Reading an antibody interface with a ZP domain-containing protein

The target is a ZP domain-containing protein from an unclassified Anaerocolumna, possibly just one domain of it.

Target sequence: MNTGIDVVAAFNPIGDIRPVYVRIEDENHVLKTCKIENVTNKKTEKYSGINAVLFSCSVQYDSQTKEIRLRFYCDSHKWVLVI

Starting antibody Fv: VH: EVQLVESGGGLVQPGGSLRLSCAASGFDISKYSIHWVRQAPGKGLEWVAVVNVPEGSTNYADSVKGRFTISADTSKNTAYLQMNSLRAEDTAVYYCSRILFILGPSLAYWGQGTLVTVSS VL: DIQMTQSPSSLSASVGDRVTITCRASQDIGDSLAWYQQKPGKAPKLLIYSADNLKSGVPSRFSGSRSGTDFTLTISSLQPEDFATYYCQQYDSSRPPYTFGQGTKVEIK

Every structure and effect here comes from computation, with no binding measurements behind it. Residues are numbered sequentially along each chain.

The starting design sits on the target mainly through its heavy chain. CDR-H1 and CDR-H2 meet the target's N-terminal loop, while CDR-H3 covers target E25 to E27 and a hydrophobic patch of I68, L81 and I83. The light chain touches target M1. Each step is compared with the working design, the best so far.

Step 1. Heavy-chain F101Y adds a hydroxyl to a CDR-H3 ring that packs against target I68, L81 and I83. The mutation is predicted to be very harmful, and no reliable pose emerges. This greasy patch probably offers a buried hydroxyl neither room nor a hydrogen-bond partner.

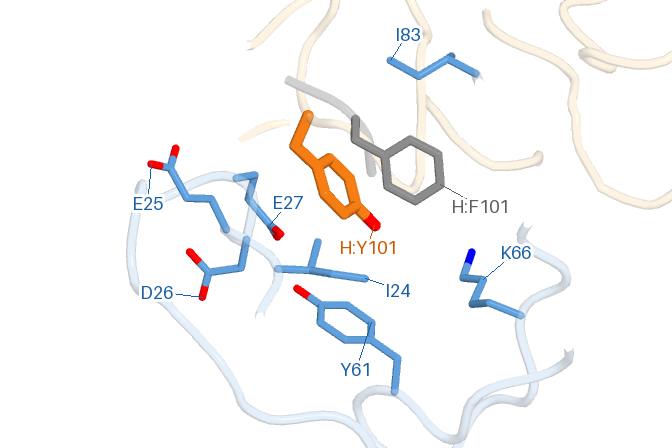
Heavy-chain F101Y with target residues including I24, Y61 and I83, showing the old side chain in gray, the new one in orange and the target in blue. Only one of the repeated predictions is pictured each time, with dashes for its possible hydrogen bonds; some don't hold up in repeat predictions, and the text doesn't count them.

Step 2. Heavy-chain L103, also in CDR-H3, rests against target E27. With L103S, the design is a far poorer predicted binder and cannot be placed confidently. Serine is likely too small and polar to replace the leucine's packing; even a glutamate has nonpolar carbons to cover.

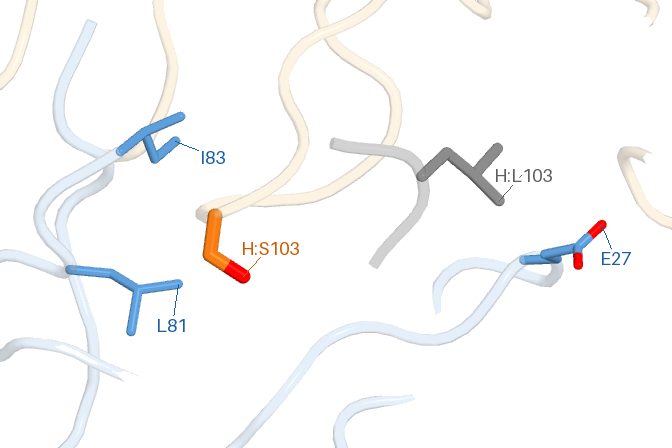
Heavy-chain L103S, laid onto the earlier pose, with target E27, L81 and I83.

Step 3. Heavy-chain E55I replaces a CDR-H2 glutamate that hydrogen-bonds to target N2 and Y73, forms a salt bridge with R71 and packs on N2 and V80. This is predicted to be very harmful. The pose becomes uncertain, plausibly because isoleucine can supply none of those polar bonds.

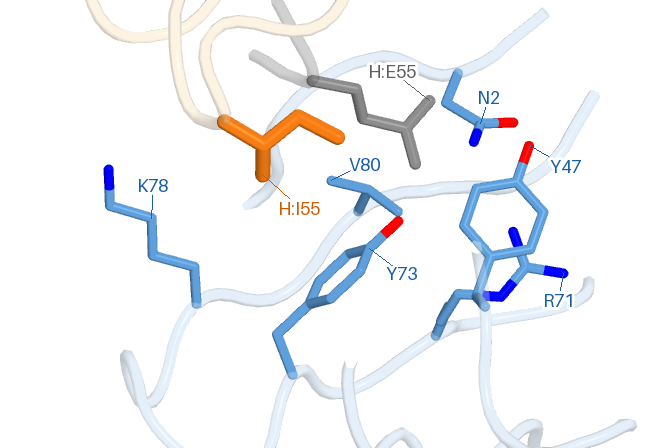
Heavy-chain E55I with target N2, R71, Y73 and V80.

Step 4. At the base of CDR-H3, heavy-chain R98 forms a salt bridge with target E25. R98F gives a much poorer predicted binder, with no dependable pose. A neutral ring presumably leaves the target's carboxylate without its countercharge.

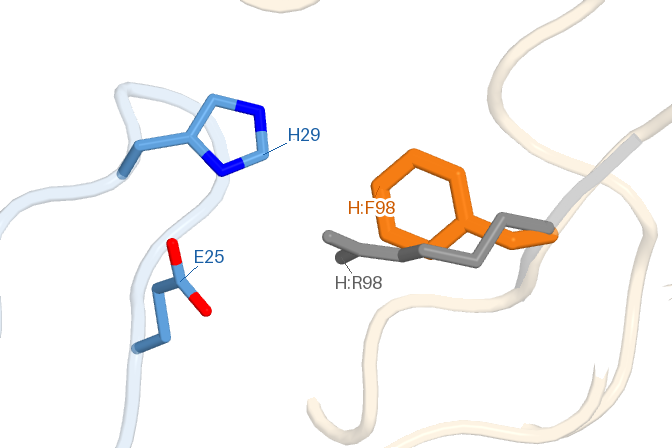
Heavy-chain R98F with target E25 and H29.

Step 5. Heavy-chain I102Y changes a CDR-H3 residue lying against target D26 and Y61. The mutation is predicted to be harmful, though less so than those before it. The model settles on no clear pose; tyrosine may be too long for the space isoleucine fills.

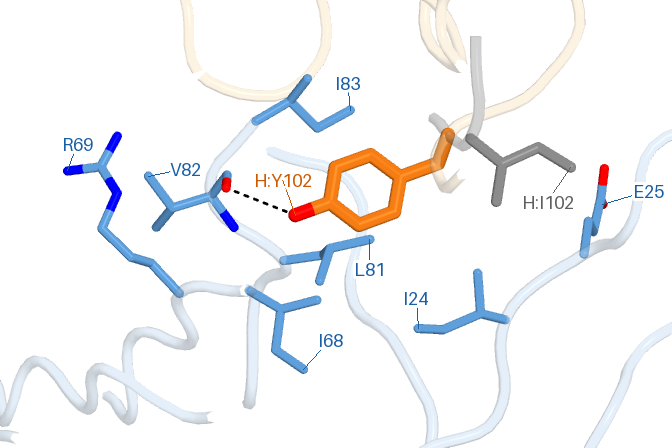
Heavy-chain I102Y with target residues including I24, I68, L81 and I83.

Step 6. In CDR-H1, heavy-chain Y32 packs on target T3 and hydrogen-bonds to E25. Y32E is predicted to be harmless, and the working design stays. The new glutamate sits near the like charge of target E25, and heavy-chain G26 and L100 lose contacts with H29 and D26, respectively. Heavy-chain Y109, however, gains packing and a hydrogen bond with target H29, which may compensate.

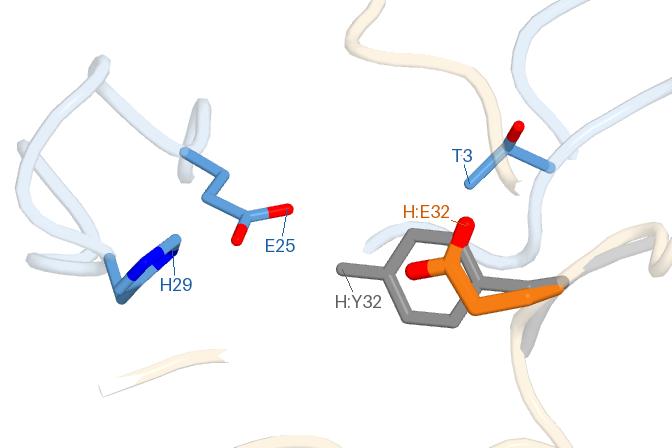
Heavy-chain Y32E with target T3, E25 and H29.

Step 7. Heavy-chain S33D alters a CDR-H1 serine that only grazes target M1 and N2. The result is a far poorer predicted binder without a trustworthy pose. Such faint contacts do not explain the loss, though a larger, charged group may be hard to bury here.

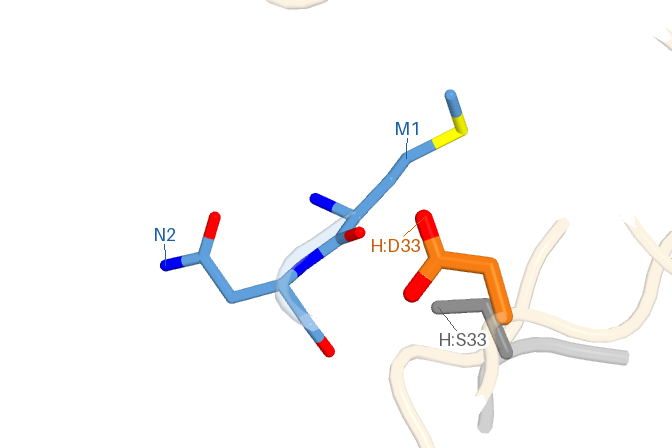
Heavy-chain S33D, laid onto the earlier pose, with target M1 and N2.

Step 8. Heavy-chain F27L, in CDR-H1, comes with light-chain Y98P, in CDR-L3. The old rings pack on target H29 and M1, respectively. Together the mutations are predicted to be harmful, and the pose is unresolved. Reduced packing or a proline-distorted loop could be responsible, but the two cannot be separated.

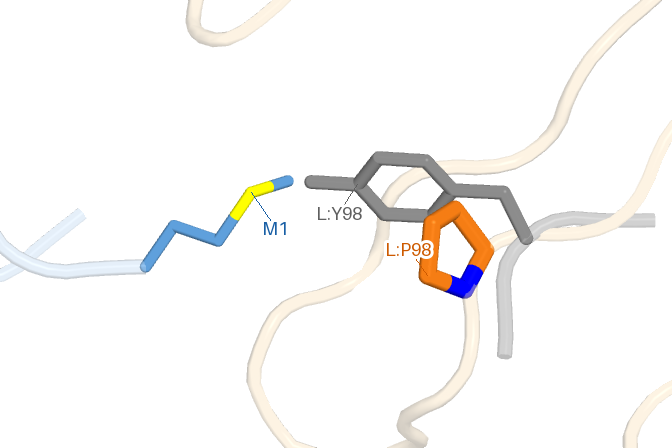
Light-chain Y98P with target M1.

Step 9. Light-chain Y98D changes that same tyrosine against target M1, this time alone. It is predicted to be harmless, without displacing the working design. Aspartate makes no lasting target contact, so the tyrosine's packing seems dispensable. Whether proline is tolerated remains open.

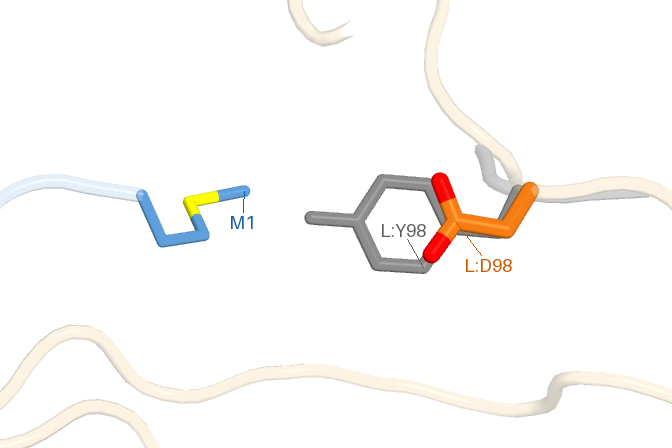
Light-chain Y98D with target M1.

Step 10. Heavy-chain K31, in CDR-H1, packs on target G4, shares a backbone hydrogen bond with it and forms a salt bridge with D6. K31R makes a better predicted binder and becomes the working design. Both bonds persist, the G4 packing goes, and light-chain P97 now meets target M1. Arginine's broad charged group may engage the aspartate more favorably.

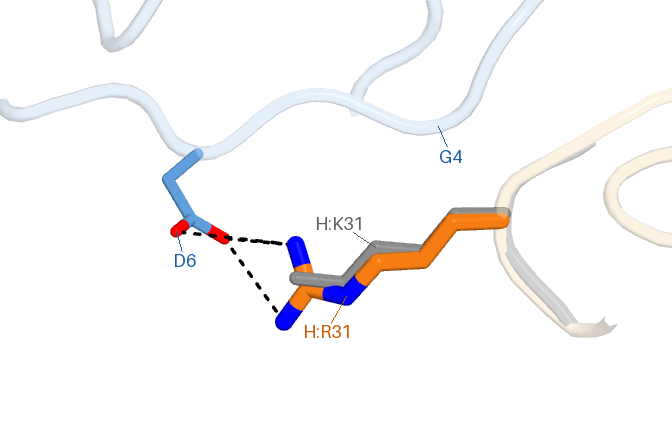
Heavy-chain K31R with target G4 and D6.

Step 11. Heavy-chain N52H, in CDR-H2, is paired with heavy-chain I99L, in CDR-H3. In the working design, N52 just brushes target M1 and N2, and I99 packs on I83. The pair is predicted to be harmful. Both new residues pack on target M1, the histidine hydrogen-bonds to the N2 backbone, and the leucine retains I83. Yet heavy-chain E55 loses its hydrogen bond to target Y73 and its packing on V80, a cost that may outweigh the gains and cannot be assigned to either mutation.

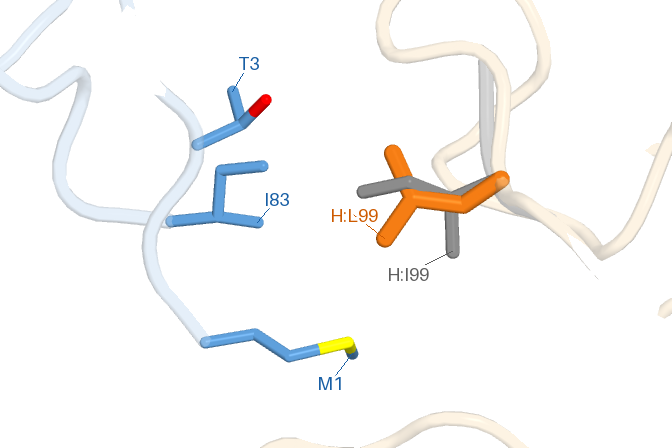
Heavy-chain I99L with target M1, T3 and I83.

Step 12. Heavy-chain P105A changes a CDR-H3 proline touching target I83, while light-chain S56N changes a CDR-L2 serine that scarcely reaches E27. This combination is predicted to be helpful, and both are carried forward. Alanine keeps the I83 contact, and asparagine packs against and hydrogen-bonds to target E27. Light-chain S93 gains a hydrogen bond to the target I83 backbone, while light-chain P97 leaves M1. The added polar bonds may explain the gain, but neither mutation is tested alone.

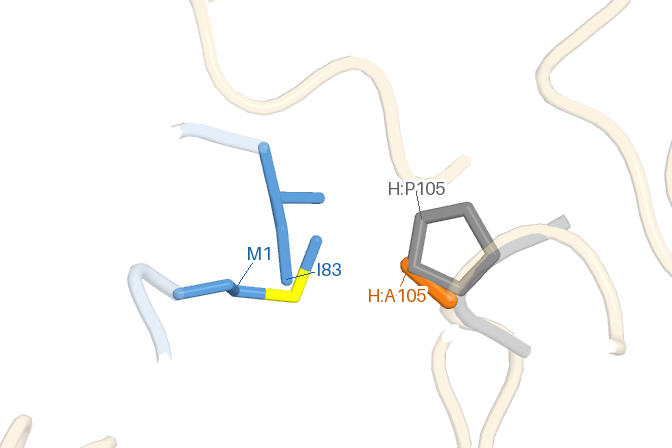
Heavy-chain P105A with target M1 and I83.

Step 13. Heavy-chain G26K adds a side chain to a CDR-H1 glycine that has a backbone hydrogen bond to target H29. It is predicted to be harmless but is not kept. Lysine finds no stable partner, heavy-chain F101 slips off target I83, and light-chain N56 stops packing on E27. These contacts apparently have some slack.

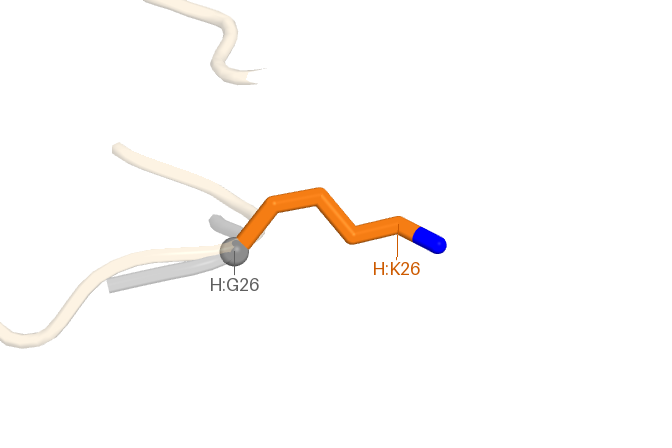
Heavy-chain G26K, with no target residue close enough to draw.

Step 14. Heavy-chain Y109, at the end of CDR-H3, hydrogen-bonds to the backbone of target E27. Y109W is predicted to be helpful and joins the working design. Tryptophan packs on target E25 instead, and heavy-chain Y32 trades its E25 hydrogen bond for packing on H29. Heavy-chain A105 and light-chain N56 lose their packing on target I83 and E27, respectively. The larger ring's cover of E25 may more than repay these losses.

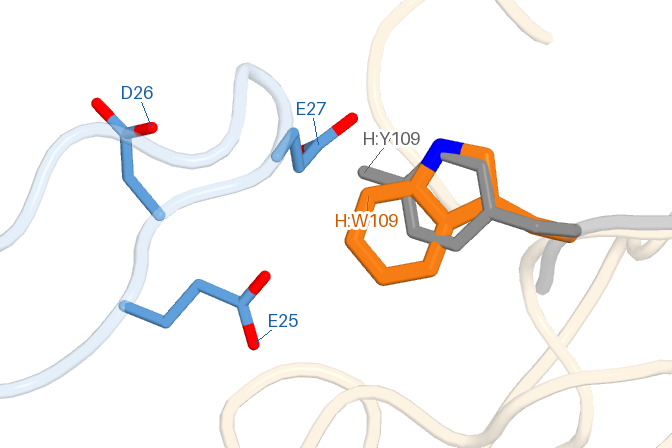
Heavy-chain Y109W with target E25, D26 and E27.

Step 15. Heavy-chain S57D changes a CDR-H2 serine with no consistent target contact. The variant is neither a better nor a poorer predicted binder, so the working design stands. Aspartate also stays clear of the target, which probably explains the tolerance. Elsewhere, light-chain K55 gains a salt bridge with target E27, and heavy-chain N52 loses a hydrogen bond to the N2 backbone.

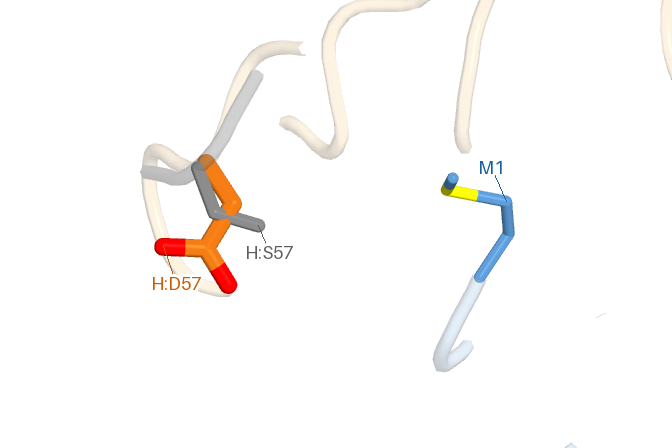
Heavy-chain S57D with target M1.

The best design overall carries heavy-chain K31R, P105A and Y109W with light-chain S56N. It is a far better predicted binder than the start, although confidence in its modelled interface is only moderate.

Final design: VH: EVQLVESGGGLVQPGGSLRLSCAASGFDISRYSIHWVRQAPGKGLEWVAVVNVPEGSTNYADSVKGRFTISADTSKNTAYLQMNSLRAEDTAVYYCSRILFILGASLAWWGQGTLVTVSS VL: DIQMTQSPSSLSASVGDRVTITCRASQDIGDSLAWYQQKPGKAPKLLIYSADNLKNGVPSRFSGSRSGTDFTLTISSLQPEDFATYYCQQYDSSRPPYTFGQGTKVEIK

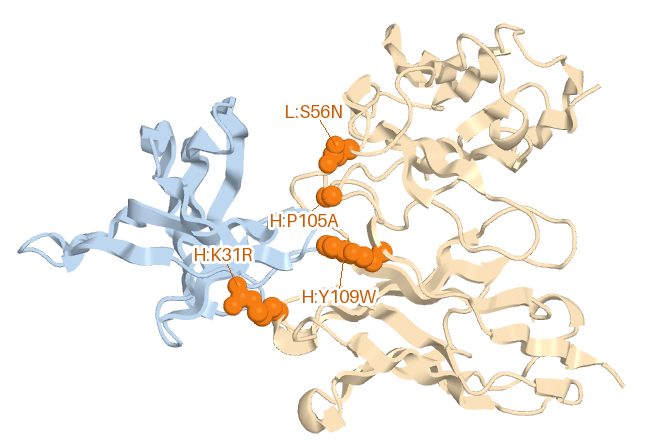
The final complex, with the target pale blue, the binder pale orange and side chains that differ from the start as orange spheres.

The predictions favor a hydrophobic CDR-H3 flanked by well-matched charges. On the heavy chain, they favor F101 against target I68 and L81, I102 against D26 and Y61, and L103 against E27. The polar anchors are heavy-chain R98 for target E25, R31 for D6, and E55 for N2 and Y73. Tryptophan is preferred to tyrosine at heavy-chain 109, while heavy-chain A105 and light-chain N56 are supported only as a pair. Heavy-chain 26, 32 and 57 and light-chain 98 each tolerate a charged replacement. On the heavy chain, the predictions argue against tyrosine at 101 or 102, serine at 103, aspartate at 33, and hydrophobic replacements for the charges at 55 and 98.